Client: My starting design is a nanobody with this sequence: QVQLVESGGGLVQAGGSLRLSCAASGFSVSLAGLAWYRQAPGKEREWVAAIFSITGSTKYADSVKGRFTISRDNAKNTVYLQMNSLKPEDTAVYYCYVAGLNRYWGQGTQVTVSA

Its target is a NodT-family outer membrane factor lipoprotein of a Bacteroidota efflux transporter, possibly just one domain: MNWQKAQDRVYVQAVDQANENFRIVKDKYDNGVADTDDLLEADVQQLQSRINLAIGKANTVEKYYDLLLTNGEINQK

Computed backbone of the complex, before any changes:
Amino acid sequence: MNWQKAQDRVYVQAVDQANENFRIVKDKYDNGVADTDDLLEADVQQLQSRINLAIGKANTVEKYYDLLLTNGEINQK
Amino acid sequence: QVQLVESGGGLVQAGGSLRLSCAASGFSVSLAGLAWYRQAPGKEREWVAAIFSITGSTKYADSVKGRFTISRDNAKNTVYLQMNSLKPEDTAVYYCYVAGLNRYWGQGTQVTVSA
């Protein structure tokens, strides 16, 4: 369970990095330094990082229930 | 594998309308940033319109604002470019584009606007 929580923190950090990158690219776009393709790529990276985090959270919950089932805790209830 | 297939181009008189389609496979258009680009003979490829993945918001080049509309149909996995009030300067090959780590282009569809 601790290694899954550490992996979820990696996904949160990736979301934060993608959000910061979008902010930087948006500033460059507004100043004429970046083009629309750069902004589209930053947008897609934000979406992908959010999807990865959501999948990671679902896997953490699934592995928790798998652990309870393996130890017989769900069956006792 | 990602594929983009454009269709709907043709010859039209100035003031006319065309609707371009970009059928996508290998990914969902609802989870992607998509754009239309065009390339006139002897010119560099230029951006025309975009639809952003998270917000679904749209952006347009100044030369086409108010005349062109980008949209997507998630059920058909297809992106559209509705082109109204066409002008001879809109004559170009139009390309569908998906943004990401691997950039993908369609084969292009020719639009010719006669005076």

How does the nanobody sit on it?

Consultant: It has no reliable predicted placement. Every structure and binding outcome here comes from computation, not experiment. Numbering runs sequentially along each chain, rather than by an antibody scheme.

Client: What does the first step, p.Phe52Tyr in CDR2, do?

Consultant: Phe52 has no assignable partners, and the change ranks lower. The variant's placement is also uncertain, so contacts cannot explain why.

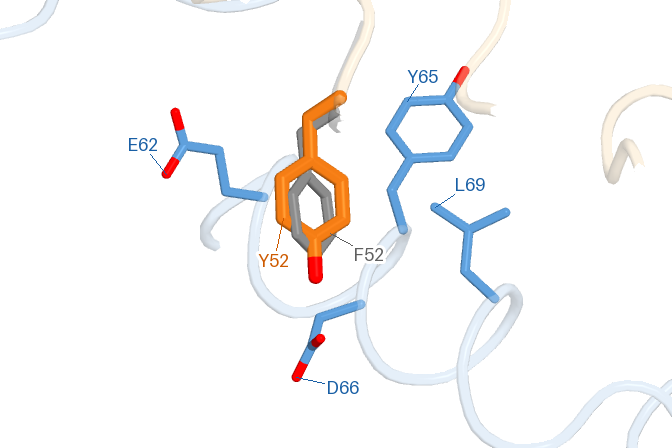
p.Phe52Tyr near target Glu62, Tyr65 and Asp66, old binder overlaid on the new pose, with the old side chain gray, the new orange and target residues blue. Only one of the repeated predictions is pictured each time, with dashes for its possible hydrogen bonds; some don't hold up in repeat predictions, and the text doesn't count them.

Client: And p.Gly100Pro in CDR3?

Consultant: Gly100's contacts are likewise unknown. Predicted affinity decreases, still without a settled pose. Proline may restrict a loop that needs flexibility.

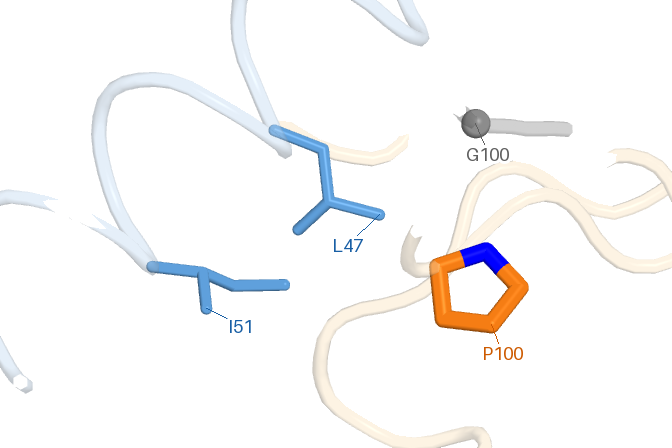
p.Gly100Pro near target Leu47 and Ile51, old binder overlaid on the new pose.

Client: What about p.Arg103Ser, also in CDR3?

Consultant: Arg103 has no defined partner in the starting design. Replacing it is expected to hurt, though neither model is clear enough to show why.

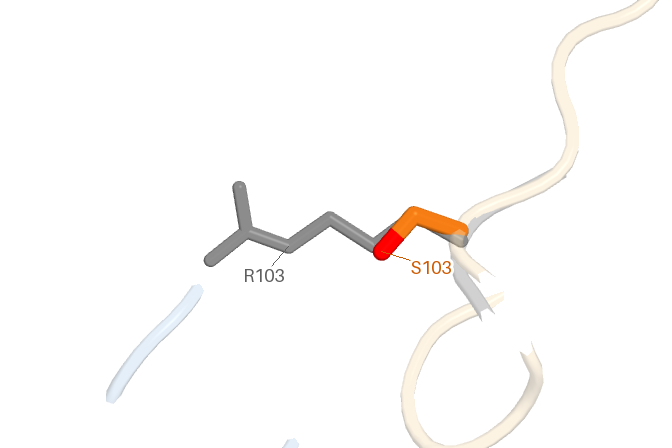
p.Arg103Ser, old binder overlaid on the new pose, with no target residue close enough to draw.

Client: How does p.Gly33Arg in CDR1 fare?

Consultant: Gly33 cannot be located against the target, and this variant ranks lower. Its pose stays unresolved; arginine may be too bulky here.

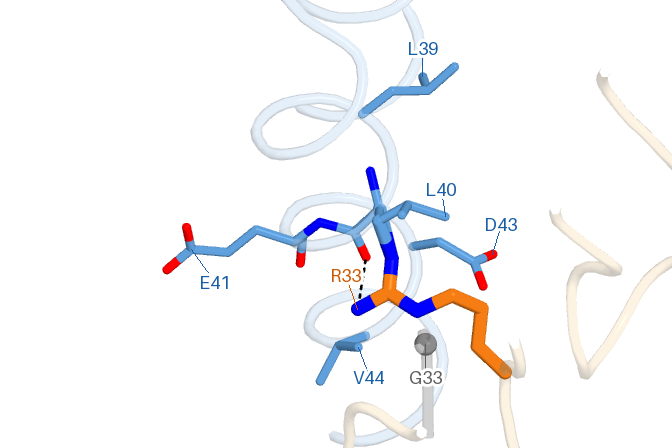
p.Gly33Arg with target Leu40, Asp43 and Val44.

Client: What happens with p.Thr55Asp in CDR2?

Consultant: Thr55 has no known contacts. The change ranks higher and gives the best design so far. The nanobody now has a defined pose, yet Asp55 makes no consistent contact with the target, so the benefit may be indirect.

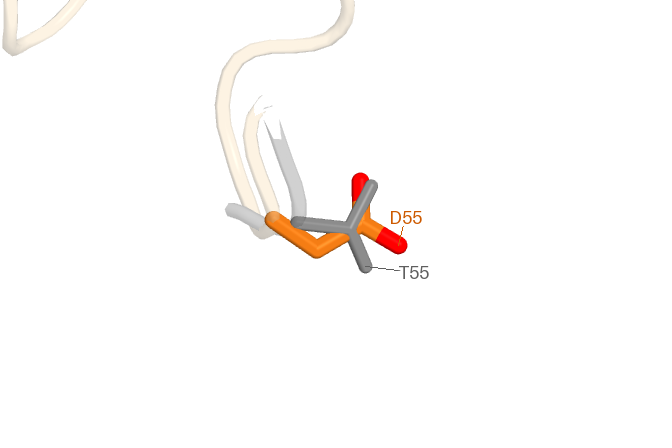
p.Thr55Asp, old binder overlaid on the new pose, with no target residue close enough to draw.

Client: With Asp55 kept, what does p.Arg103Ser do?

Consultant: Arg103 now forms a salt bridge with target Asp37. Serine is predicted to destabilize the complex. The placement becomes uncertain again, plausibly because the charge pair is gone.

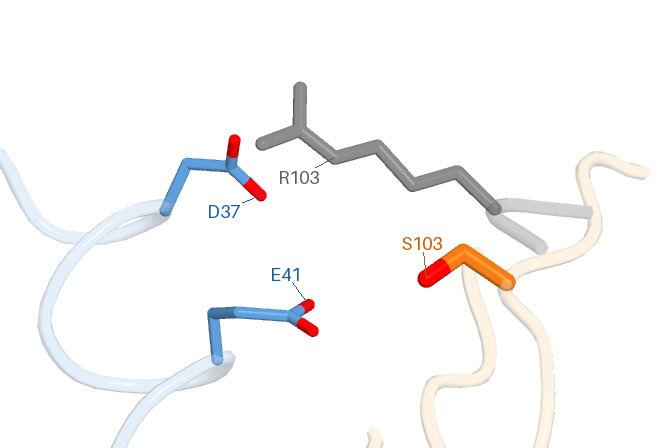
p.Arg103Ser overlaid on the earlier pose, with target Asp37 and Glu41.

Client: And p.Arg103Leu?

Consultant: This removes the same bridge, and predicted affinity decreases sharply. No dependable pose remains, suggesting that hydrophobic bulk cannot replace positive charge beside this acidic patch.

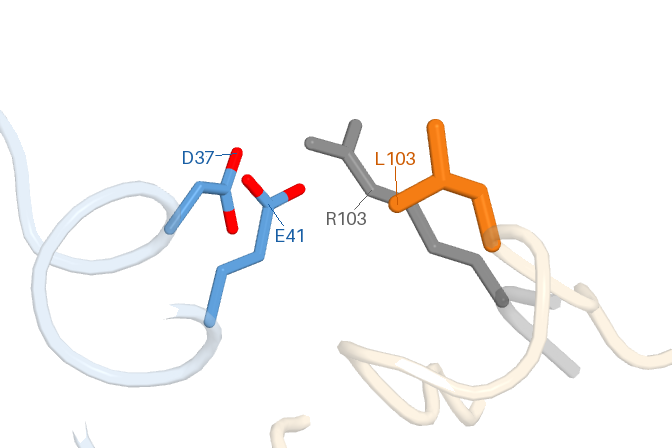
p.Arg103Leu with target Asp37 and Glu41.

Client: What about p.Ala50Leu in CDR2?

Consultant: Ala50 rests against target Leu40. The change is expected to help and is carried forward. Leu50 keeps that contact, while binder Phe52 moves from target Leu40 to Phe22. Binder Tyr97 replaces Ala99 against Leu40, and binder Lys59 leaves target Leu39. The larger side chain probably adjusts how the hydrophobic surfaces meet.

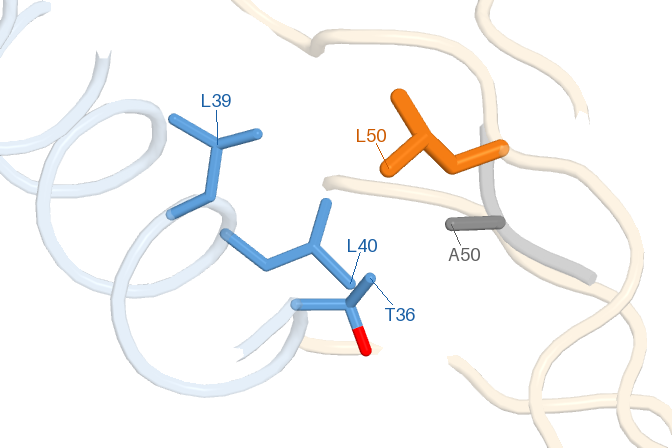
p.Ala50Leu with target Thr36, Leu39 and Leu40.

Client: How does p.Phe52Tyr do on this background?

Consultant: Phe52 lies against target Phe22, Leu39 and Asp43. The ranking is essentially unchanged, so phenylalanine stays. Tyrosine meets the same residues, and its hydroxyl apparently adds little.

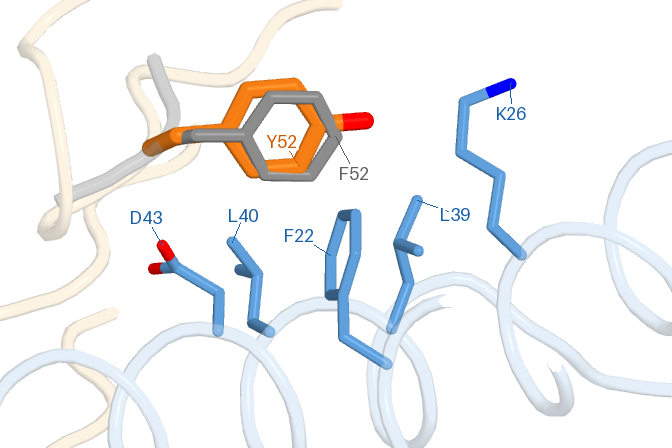
p.Phe52Tyr with target Phe22, Leu39 and Asp43.

Client: And p.Leu31Val in CDR1?

Consultant: Leu31 only grazes target Leu47. Predicted affinity stays about level, and the change is not kept. Valine grazes the same residue, although binder Leu50 loses its packing against target Leu40. Position 31 seems peripheral.

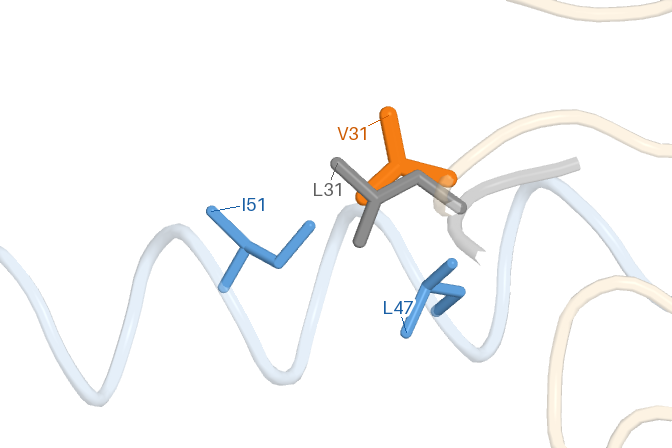
p.Leu31Val with target Leu47 and Ile51.

Client: What comes of p.Leu34Val/p.Ile54Tyr?

Consultant: Leu34 in CDR1 brushes target Leu40. Ile54 in CDR2 lies against target Gln46, Leu47 and Arg50, with a backbone hydrogen bond to Asp43. The pair ranks lower. Val34 has no persistent contact, while Tyr54 keeps isoleucine's partners and adds a hydrogen bond to Arg50. Binder Tyr97 and Ala99 gain contacts with target Asp37 and Leu40 respectively, but framework Trp47 leaves target Thr36. These mixed effects give no clear explanation, and neither change can be blamed alone.

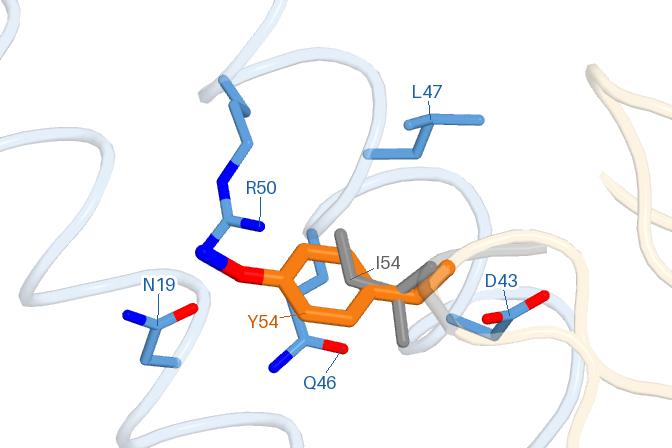
p.Ile54Tyr with target Asp43, Gln46, Leu47 and Arg50.

Client: And p.Gly33Leu/p.Ile54Tyr?

Consultant: Gly33 only skims target Leu40, Asp43 and Val44, and Ile54 has the contacts just described. This step ranks far higher, and both changes join the best design so far. The pose shifts: Leu33 nestles against the residues glycine skimmed, while Tyr54 lies against target Phe22, Lys26 and Asp43, retaining the backbone bond.

Binder Phe52 trades target Phe22 for Leu40, binder Ala99 meets target Val44, and binder Gly100 gains a backbone hydrogen bond to target Gln48. Binder Lys59 and Tyr97 lose their packing against target Tyr29 and Leu40 respectively. Leucine may fill a gap that glycine leaves, but it is never tried alone, so the credit belongs to the pair.

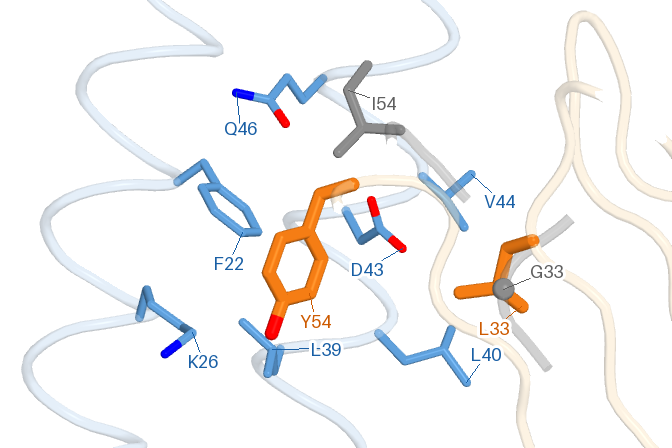
p.Gly33Leu/p.Ile54Tyr with target Phe22, Lys26, Leu40, Asp43 and Val44.

Client: From there, what does p.Leu101Arg in CDR3 do?

Consultant: Leu101 contacts target Ile51 and Ile55 and makes a backbone hydrogen bond to Gln48. Arginine is expected to hurt badly. The model no longer settles on a placement, probably because a charged group suits those isoleucines poorly.

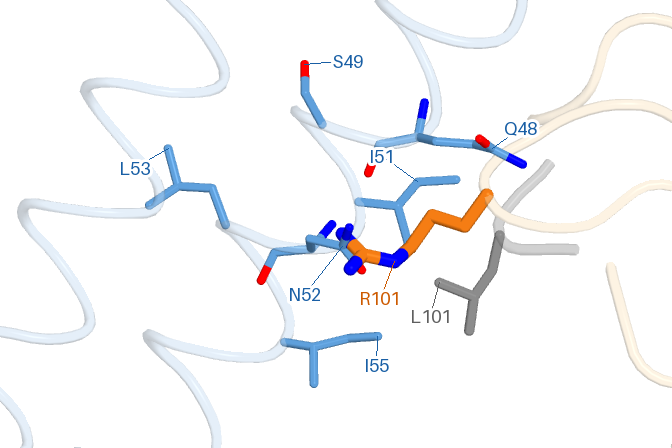
p.Leu101Arg overlaid on the earlier pose, with target Gln48, Ile51 and Ile55.

Client: What about p.Leu50Phe?

Consultant: In the shifted pose, Leu50 touches target Thr36 and Leu40 only lightly. The variant ranks far lower. Phenylalanine packs against both, so the contacts alone do not explain it. Its rigid ring may crowd the interface.

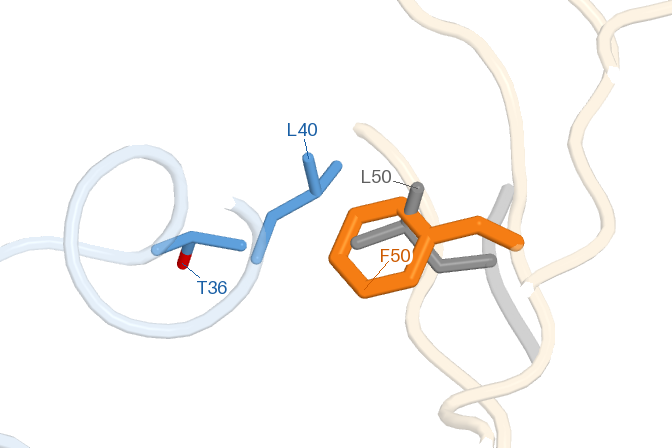
p.Leu50Phe with target Thr36 and Leu40.

Client: How does p.Arg103Leu fare in this pose?

Consultant: Arg103 now forms its salt bridge with target Glu41 and leans on Val44. Leucine is predicted to destabilize the complex greatly. The pose becomes unreliable, again suggesting that the charge matters.

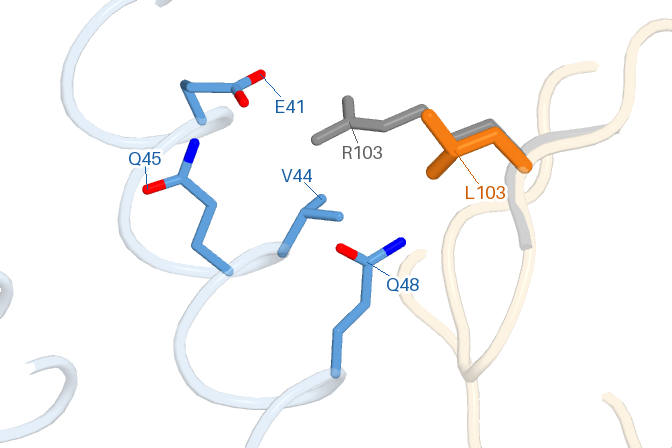
p.Arg103Leu overlaid on the earlier pose, with target Glu41 and Val44.

Client: And p.Leu50Arg?

Consultant: This replaces the leucine that brushes target Thr36 and Leu40, and predicted affinity decreases steeply. No clear placement survives. As with phenylalanine, size may be the problem, with the added cost of burying a charge.

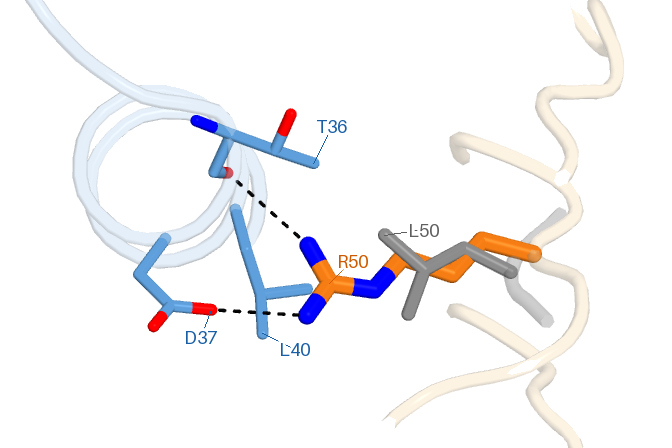
p.Leu50Arg with target Thr36, Asp37 and Leu40.

Client: What does p.Leu33Phe/p.Ser53Arg do?

Consultant: Leu33 sits against target Leu40, Asp43 and Val44, while Ser53 in CDR2 hydrogen-bonds to Asp43 through both backbone and side chain. The pair ranks far lower and cannot be placed reliably. Either larger residue might overfill this area, and serine's hydroxyl is lost, but the effects cannot be separated.

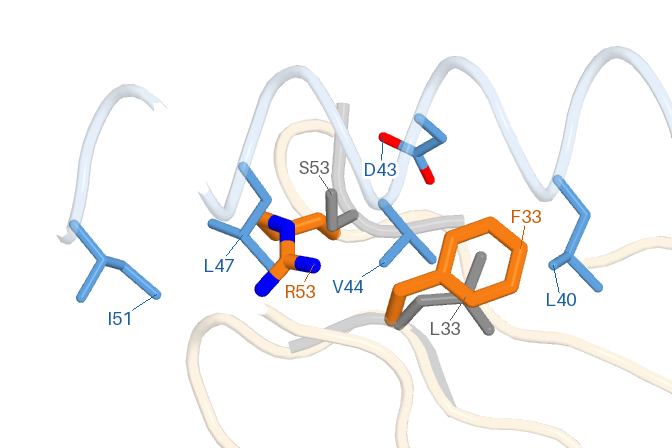
p.Leu33Phe/p.Ser53Arg overlaid on the earlier pose, with target Leu40, Asp43 and Val44.

Client: Which design is best overall?

Consultant: The one carrying p.Gly33Leu/p.Ala50Leu/p.Ile54Tyr/p.Thr55Asp. It ranks far higher than the start, with moderate confidence in its predicted interface. Its sequence is: QVQLVESGGGLVQAGGSLRLSCAASGFSVSLALLAWYRQAPGKEREWVALIFSYDGSTKYADSVKGRFTISRDNAKNTVYLQMNSLKPEDTAVYYCYVAGLNRYWGQGTQVTVSA

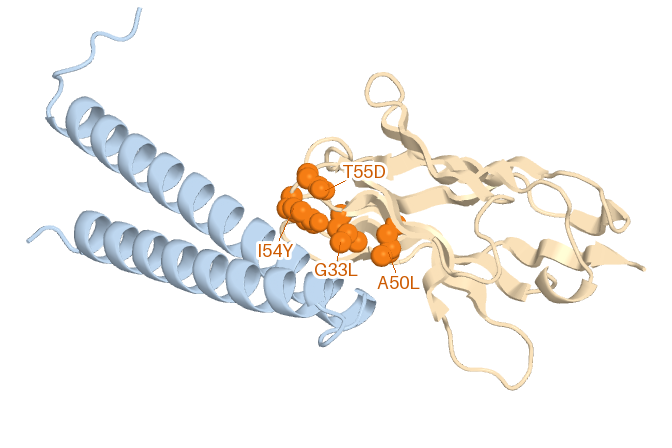
The whole final complex, target pale blue and binder pale orange, with side chains that differ from the start as orange spheres.

Client: So what does this target want from a binder?

Consultant: The predictions favor hydrophobic packing along its helices, supported by polar anchors. At the center, binder Leu33 and Phe52 together cover target Leu39, Leu40, Asp43 and Val44. The small, polar Ser53 and the backbone at Tyr54 hydrogen-bond to target Asp43, while the tyrosine reaches target Phe22 and Lys26. Leu33 and Tyr54 are supported as a pair.

In CDR3, the predictions favor hydrophobic Leu101 against target Ile51 and Ile55, backbone bonds from Gly100 and Leu101 to target Gln48, and positively charged Arg103 beside target Glu41. Binder Trp47, Lys59 and Ala99 add contacts with target Thr36, Tyr29 and Val44 respectively, though no step varies them. A medium aliphatic side chain suits binder position 50, and Asp55 is favored without a steady contact.

The changes they advise against are removing the charge at 103, arginine at 33, 50 or 101, phenylalanine at 50, and enlarging 33 and 53 together. Proline at 100 is also disfavored, although that evidence, like that for arginine at 33, comes only from models with no reliable pose.